# Mutating an antibody Fv against a PqqD family protein

The target was a PqqD family protein from the Terrabacteria group: MTFPSRQHVTVPEHVLFRELKGEAVLLNLVNECYFGLDAMGTTMWQKLTTQSTVQEAYEVLLSSYAVAPDVLQTDITRLITELVENGLLELSDG

The starting Fv, numbered sequentially along each chain, was: VH: QVQLVQSGAEVKKPGSSVKVSCKASGGTDSDYLYSWVRQAPGQGLEWMGRIVDFEDYRNYAQKFQGRVTITADKSTSTAYMELSSLRSEDTAVYYCARSQPFQAHNPNYKRKEVWGQGTAVTVSS VL: DIQMTQSPSSLSASVGDRVTITCRASQSVDDYLSWYQQKPGKAPKLLIYAASNLGSGVPSRFSGSGSGTDFTLTITSLQPEDFATYYCQQTGGLIYTFGQGTKVEIK

Folding the sequences together gives this model.
């Protein structure tokens, strides 16, 4: 998928999030699958789920971390793709 | 190889409560989901609810809300189901089932469930 | 709650027969549909999960198909050990529900 800059990220009701020592686990209660997030993945997820759009989350992350803009876009897109494919996030149009 | 061993059969009076235990044996402790399913004589399966033992998260079928409590003790690898205000319609075999969450991107995943042997509960005057 | 309706309630079949059991959900459950086998006096056994995936140790003569509201369990060559009751279960929501069951009997 291409970078979904204008879309909103929502967390389905059946997805549990647990953070432990800067890392996280997402559990999909419907299919009983979990997805582990390392420290950076956890930070990306937290911004994606608290900011209005993916673009806004990207801008916050870019201003907060020493990371190349294209690398960050690629990492966010990869994370969103994996999480949507496993029913752990949903994308919607504004 | 993990086995789930449930507590023994019980005979109860209407209005009382029952608490059934479900102990996992032979396995290394990990994060699990426990479900409870009952079956009245000659009838089909009925899902009662579940607990996610590492989250202490529970949800119950609407029919049992207010009467059922599902708990787990990770230190003893034991899940419990307590059903209160028993009636004759609660006469059934009560099963526990356990599953382990798997990583979402594992291409070799095959779903595996372990079931207890069942606990017969009879509610009569 | 999502209601699950199985058809037929029972059937008689011979060893070697192809058996088809259907399950209908009252609303879409995507592919979150499992099939279970239960023999008298025993706990249920998972056969199929996510509509079409075989559970661990399940023979390939069992197959599942469907999505949304209509699902099918097929046994391509019935064996003596397959005489049992079969249940579908939806897991498309937070509250799971079983179908009423289909008893497969020897003819």
């Amino acid at each position: 998928m291409t970078f979904p800059s204008r879309q909103h990220v929502t967390v389905p009701e059946h997805v549990l999030f647990r953070e432990l020592k800067g890392e996280a686990v997402l559990l999909n209660l419907v299919n009983e699958c979990y997805f582990g997030l390392d420290a950076m993945g956890t930070t990306m997820w937290q911004k994606l789920t608290t900011q209005s759009t993916v673009q806004e989350a990207y801008e916050v992350l870019l201003s907060s971390y020493a990371v190349a803009p294209d690398v960050l876009q690629t990492d966010i897109t990869r994370l969103i793709t994996e999480l949507v494919e496993n029913g752990l996030l949903e994308l919607s149009d504004g | 190889q993990v086995q789930l061993v449930q507590s023994g059969a019980e005979v109860k009076k209407p209005g009382s409560s029952v608490k059934v235990s479900c102990k996992a044996s032979g396995g290394t402790d990990s994060d699990y989901l426990y479900s409870w399913v009952r079956q009245a004589p000659g009838q089909g399966l009925e899902w009662m609810g579940r607990i996610v033992d590492f989250e202490d998260y529970r949800n119950y079928a609407q029919k049992f809300q207010g009467r059922v409590t599902i708990t787990a003790d990770k230190s003893t690898s034991t899940a419990y189901m307590e059903l209160s205000s028993l009636r004759s319609e609660d006469t059934a075999v009560y099963y526990c089932a356990r599953s382990q969450p798997f990583q979402a991107h594992n291409p070799n995943y095959k779903r595996k469930e372990v079931w207890g042997q069942g606990t017969a509960v009879t509610v009569s005057s | 709650d999502i209601q699950m309706t199985q058809s037929p309630s029972s059937l008689s079949a011979s060893v070697g027969d192809r058996v088809t059991i259907t399950c209908r959900a009252s609303q879409s459950v995507d592919d979150y549909l499992s099939w279970y086998q239960q023999k008298p006096g025993k706990a249920p056994k998972l056969l199929i999960y996510a509509a079409s995936n075989l559970g661990s140790g399940v023979p390939s003569r069992f197959s599942g198909s469907g999505s949304g509201t209509d699902f099918t369990l097929t046994i391509t060559s019935l064996q003596p050990e397959d005489f049992a009751t079969y249940y579908c279960q939806q897991t498309g929501g937070l509250i799971y529900t079983f179908g009423q069951g289909t008893k497969v009997e020897i003819k």

All structures and binding outcomes here were computed rather than measured.

## 1. Heavy-chain L33F

L33 sat in CDR-H1, with no assignable contacts because the starting design could not be placed reliably on the target. The predicted effect of L33F on binding was favorable, and the variant became the current lead. F33 packed against target L27 and E32, suggesting that the ring filled space leucine could not.

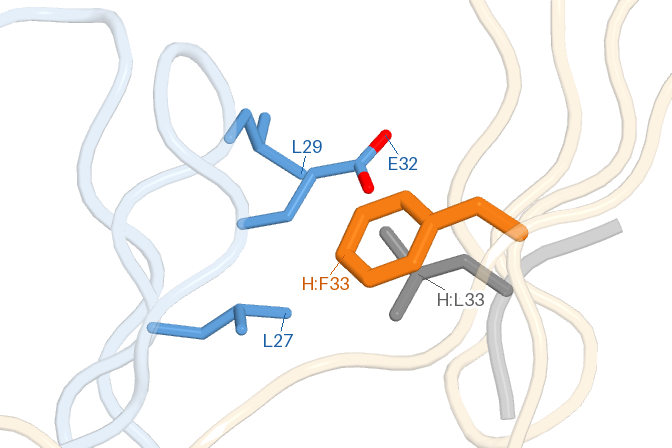
Heavy-chain L33F, with the old side chain gray, the new one orange, and target L27, L29 and E32 blue. In every panel, a dashed line is a polar contact in that particular model; the text counts only contacts that most of the models share.

## 2. Heavy-chain F102K

In CDR-H3, F102 formed backbone-to-backbone hydrogen bonds with target E32 and Y34 and rested against E32 and C33. The computed verdict on F102K was essentially unchanged binding, so the lead stayed. Lysine kept the hydrogen bonds but lost the packing, and heavy-chain H105 lost contact with target E82. The backbone probably mattered more here than the side chain.

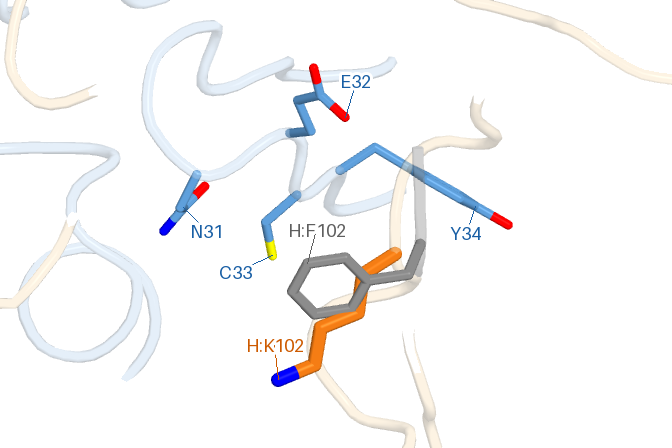
Heavy-chain F102K beside target N31, E32, C33 and Y34.

## 3. Heavy-chain R50F/F102Y/H105L/R111H

R50 in CDR-H2 hydrogen-bonded to the target L29 backbone. In CDR-H3, F102 paired with the target strand, H105 touched target E82 and hydrogen-bonded to N86, and R111 formed a salt bridge with target E32. Predicted affinity came out behind the current lead, and the variant was dropped. No reliable binding mode remained. Removing several polar interactions together may have been responsible, but no single mutation could be blamed.

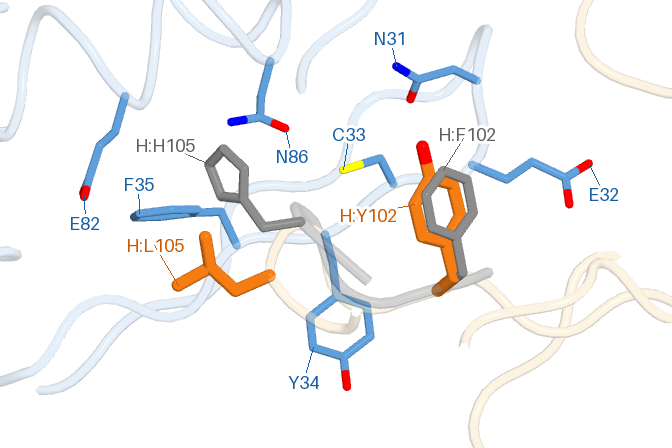
Heavy-chain F102Y and H105L with target E32, Y34, E82 and N86.

## 4. Light-chain G92H/L94M

In CDR-L3, G92 grazed target V30, while L94 lay against target E13, H14 and L29. The variant was predicted to lose affinity and was set aside. Its placement on the target became uncertain, leaving no contacts to explain the loss.

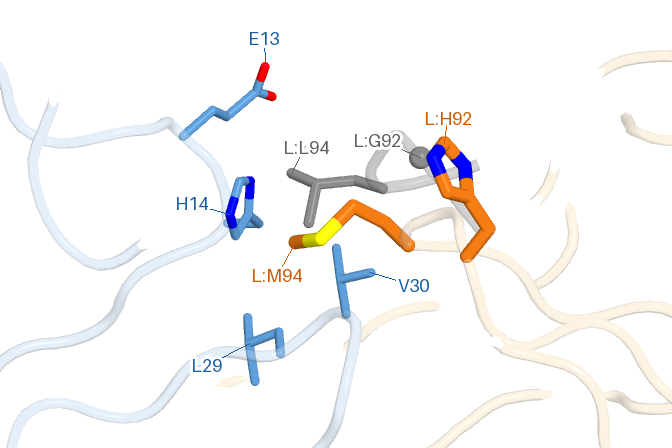
Light-chain G92H/L94M near target E13, H14, L29 and V30.

## 5. Heavy-chain E55Q/P101E

E55 in CDR-H2 contacted target L16 and formed a salt bridge with R18. P101 in CDR-H3 brushed target L27, E32 and Y34. With the current lead as baseline, E55Q/P101E lowered modelled affinity and was not kept. No dependable complex emerged. Losing the salt bridge and placing a negative charge near target E32 were both plausible causes.

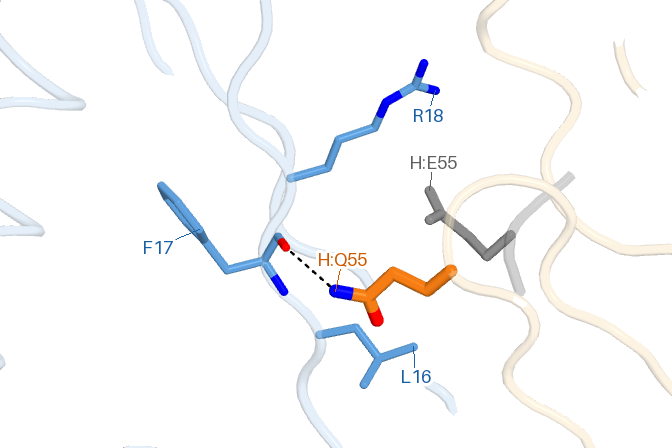
Heavy-chain E55Q beside target L16, F17 and R18.

## 6. Heavy-chain E55F/H105R

E55 paired with target R18, while H105 touched target E82 and the helix residue N86. The predicted effect was favorable, making this variant the current lead. F55 spread across target strand residues L16, F17, R18, V25 and L27, and neighboring heavy-chain F54 shifted from target L27 to R18 and V25. R105 met target F35 and formed a salt bridge with E82. Covering the largely hydrophobic patch probably outweighed the lost E55 salt bridge, although neither mutation was tested alone.

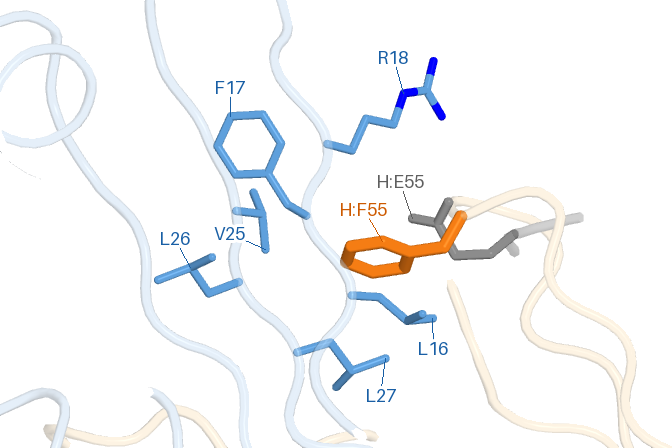
Heavy-chain E55F with target L16, F17, R18, V25 and L27.

## 7. Heavy-chain F55W

F55 covered target L16, F17, R18, V25 and L27. The computed verdict on F55W was reduced binding, so phenylalanine stayed. Tryptophan reached target Y34 but gave up F17 and R18, suggesting that the larger ring fitted this patch less well.

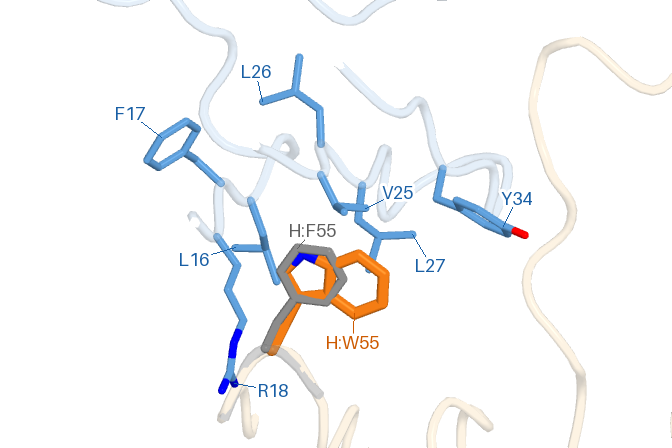
Heavy-chain F55W among target L16, F17, R18, V25, L27 and Y34.

## 8. Light-chain Y32W

Y32 in CDR-L1 rested on target loop residues V30 and N31. Predicted affinity came out about even with the current lead, which was retained. Tryptophan touched the same residues, and heavy-chain R105 gained a hydrogen bond to the target G36 backbone. Extra ring area apparently offered little against this loop.

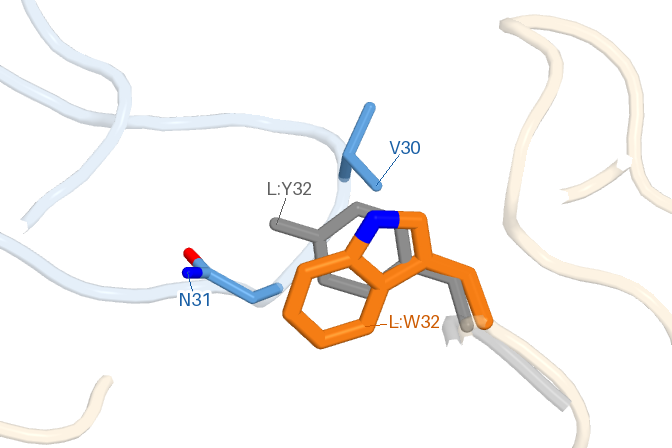
Light-chain Y32W beside target V30 and N31.

## 9. Heavy-chain D31I

D31 in CDR-H1 had no persistent contact with the target. The variant was predicted to gain a great deal of affinity and became the current lead. I31 packed against target Y34, although heavy-chain R50 lost its contacts with target L29, and heavy-chain S99 lost a hydrogen bond to target E32. A branched hydrocarbon likely suited the tyrosine ring far better than a carboxylate, which is costly to remove from water.

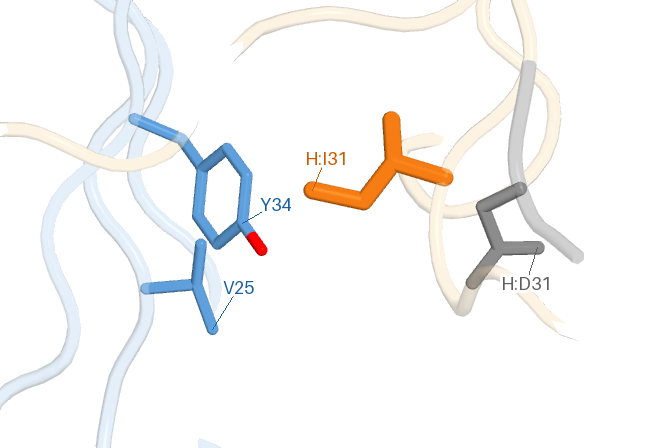
Heavy-chain D31I near target V25 and Y34.

## 10. Heavy-chain F54L/P101A/F102K/R111M

F54 in CDR-H2 contacted target R18 and V25, and P101 lay against target L27, E32 and Y34. F102 paired with the target strand, and R111 with the charge of target E32. Relative to the current lead, the combination lowered predicted affinity and was discarded.

L54 and K102 kept only their backbone hydrogen bonds, A101 touched only target Y34, and M111 scarcely reached target E32. The thinner packing probably outweighed gains elsewhere, including a salt bridge from heavy-chain R50 to target E32.

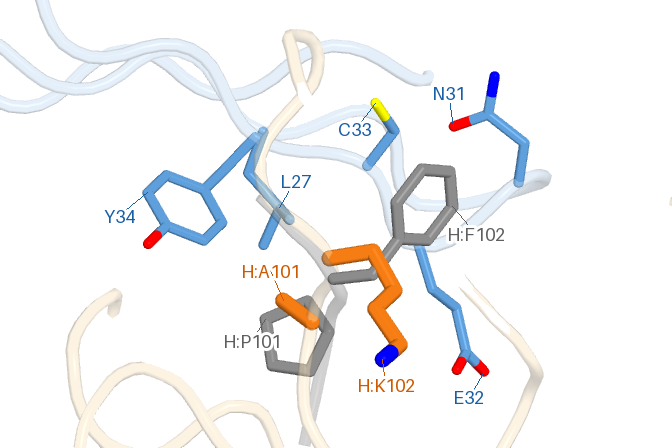
Heavy-chain P101A and F102K with target L27, E32, C33 and Y34.

## 11. Heavy-chain F54Y/R111H with light-chain Y32K/T91V

Heavy-chain F54 touched target R18 and V25, and R111 bridged to target E32. Light-chain Y32 covered target V30 and N31, while T91 in CDR-L3 skimmed target V30. The predicted effect was roughly neutral, leaving the lead in place. Y54 and V91 preserved the earlier contacts, H111 and K32 made only glancing ones, and heavy-chain R105 gained packing against target F35. The R111 salt bridge thus seemed dispensable, at least in this combination.

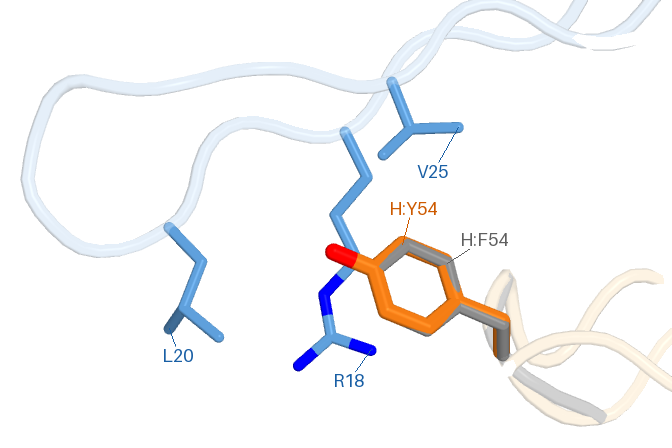
Heavy-chain F54Y beside target R18, L20 and V25.

## 12. Heavy-chain I31Q

I31 sat against target Y34. The computed verdict on I31Q was greatly reduced binding, and isoleucine stayed. Glutamine hardly reached Y34, and heavy-chain P101 lost target L27. New contacts from heavy-chain F33 and R50 to target L29 did not compensate. Position 31 apparently needed nonpolar packing, beyond simply being uncharged.

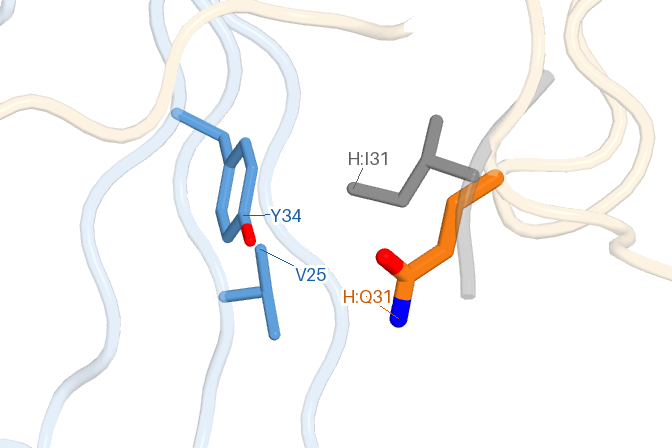
Heavy-chain I31Q near target V25 and Y34.

## 13. Heavy-chain F54L/S99R/F102K/Q103D

F54 contacted target R18 and V25. In CDR-H3, S99 had no lasting target contact, F102 paired with the target strand, and Q103 leaned on target Y34. Predicted affinity came out ahead, and this variant became the current lead.

R99 formed a salt bridge with target E32. L54 held target R18 but not V25, K102 kept the backbone pairing, and D103 still met target Y34. Heavy-chain A104 and R105 gained packing against target N86 and F35, respectively. The new salt bridge was a plausible contributor, but its effect was not isolated.

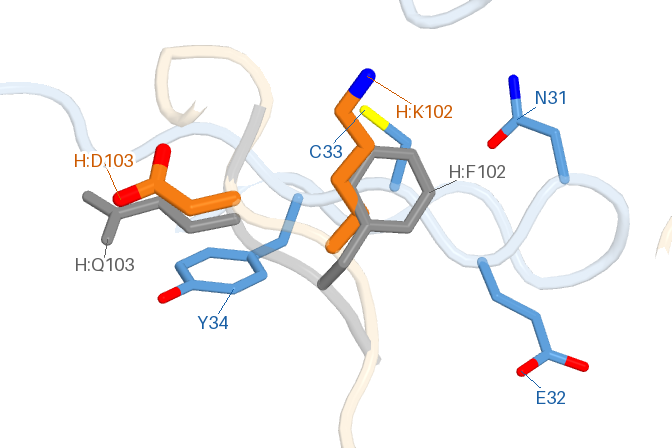
Heavy-chain F102K and Q103D with target N31, E32, C33 and Y34.

## 14. Heavy-chain I31G

I31 still packed against target Y34. The I31G variant was predicted to lose affinity and was dropped. Glycine made no stable target contact, though heavy-chain F33 picked up target L29. This again pointed to the value of a hydrophobic side chain at position 31.

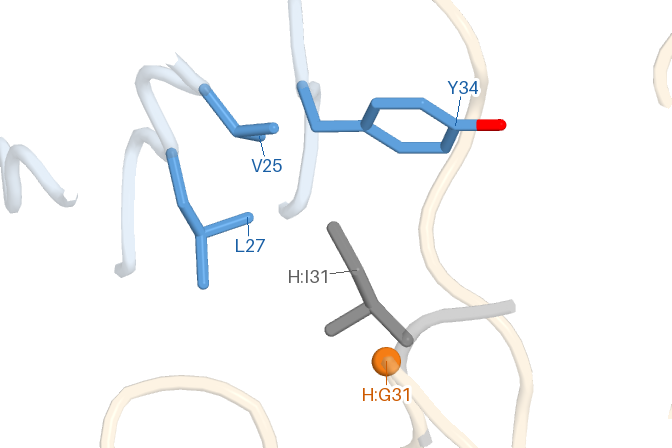
Heavy-chain I31G near target V25, L27 and Y34.

## 15. Light-chain G92Q

G92 made only slight contact with target V30. G92Q kept modelled affinity near that of the current lead and was not adopted. Glutamine likewise only grazed V30, suggesting a peripheral position with little to gain.

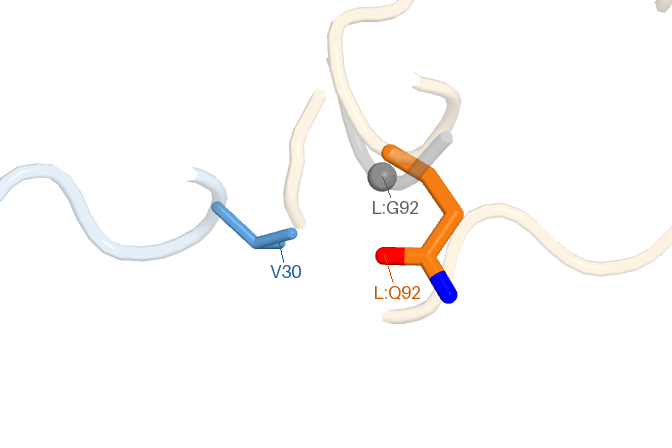
Light-chain G92Q beside target V30.

## 16. Heavy-chain R105Y

R105 rested on target F35. The predicted effect of R105Y was about neutral, so arginine stayed. Tyrosine kept that contact and hydrogen-bonded to target E82, while heavy-chain A104 lost target N86. The gain and loss may have cancelled.

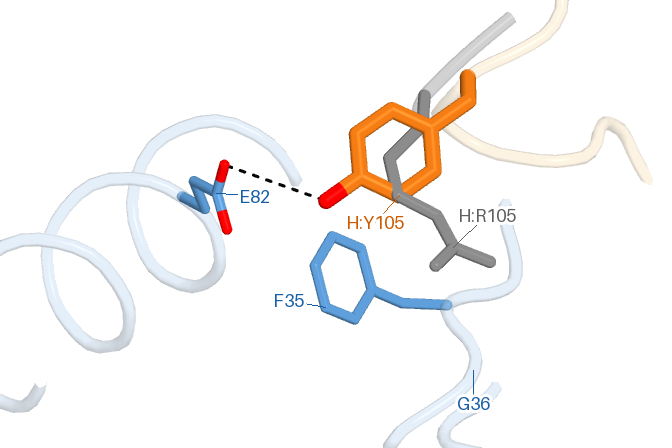
Heavy-chain R105Y with target F35, G36 and E82.

## 17. Heavy-chain F55Y/K110Q

F55 covered the patch around target L16, V25 and L27, while K110 in CDR-H3 had no regular target partner. The computed verdict was essentially unchanged binding, and the lead stood. Y55 kept most of the packing but engaged target V25 through a hydrogen bond to its backbone, and Q110 remained uninvolved. Tyrosine probably fitted because its ring matches that of phenylalanine.

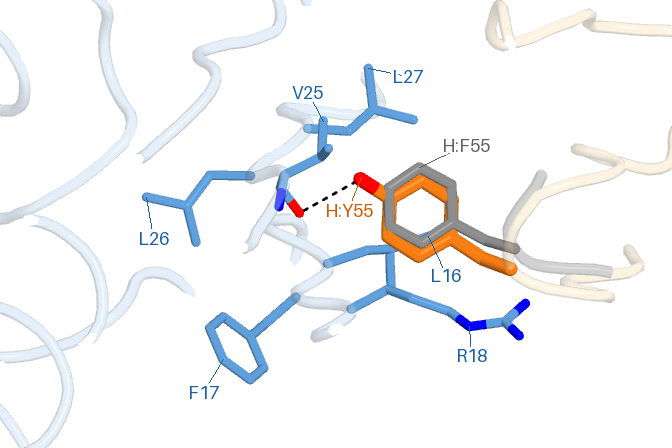
Heavy-chain F55Y with target L16, F17, R18, V25 and L27.

## 18. Light-chain Y32G

Y32 lay against target V30 and N31. The variant was predicted to roughly keep the affinity of the current lead and was not carried forward. Glycine lost both contacts, implying that they contributed little.

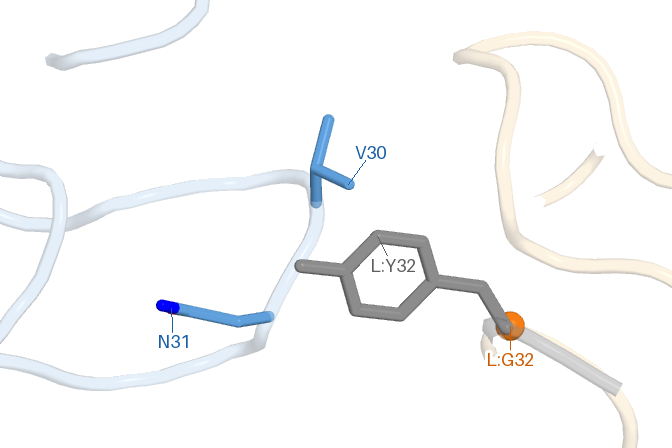
Light-chain Y32G near target V30 and N31.

## The final design and what the predictions favor

Variant 13 was the best overall, with a confidently modelled interface and far better predicted binding than the start. It carried heavy-chain D31I/L33F/F54L/E55F/S99R/F102K/Q103D/H105R and an unchanged light chain.

Final sequence: VH: QVQLVQSGAEVKKPGSSVKVSCKASGGTDSIYFYSWVRQAPGQGLEWMGRIVDLFDYRNYAQKFQGRVTITADKSTSTAYMELSSLRSEDTAVYYCARRQPKDARNPNYKRKEVWGQGTAVTVSS VL: DIQMTQSPSSLSASVGDRVTITCRASQSVDDYLSWYQQKPGKAPKLLIYAASNLGSGVPSRFSGSGSGTDFTLTITSLQPEDFATYYCQQTGGLIYTFGQGTKVEIK

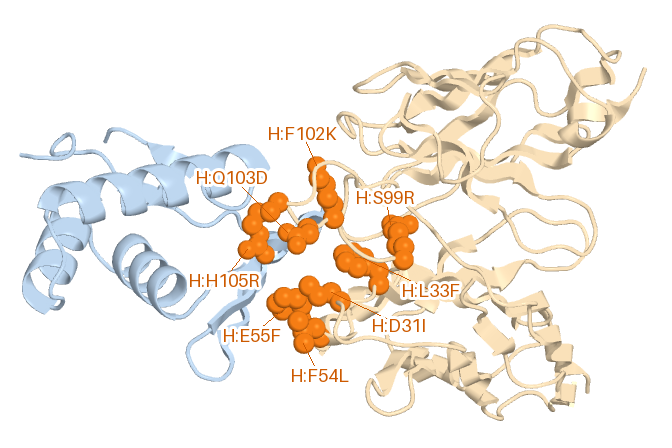
The final complex, with the target pale blue, the binder pale orange, and side chains that differ from the start as orange spheres.

The predictions favored hydrophobic heavy-chain contacts across the target's strands. The clearest were isoleucine at 31 against target Y34, phenylalanine at 33 against target L27 and E32, and phenylalanine or tyrosine at 55 over the patch around target L16, V25 and L27.

In the favored CDR-H3, P101 packed against target L27, E32 and Y34, while the backbones of 102 and 104 paired with the target strand at E32 and Y34. Arginines at 99 and 111 met the charge of target E32, although neither was shown to be essential. Heavy-chain 102 and 105 and light-chain 32 tolerated quite different side chains.

The predictions argued against aspartate, glutamine or glycine at heavy-chain 31 and tryptophan at heavy-chain 55. Replacing heavy-chain P101 or R50, or light-chain L94, also looked risky, though these were changed only alongside other mutations.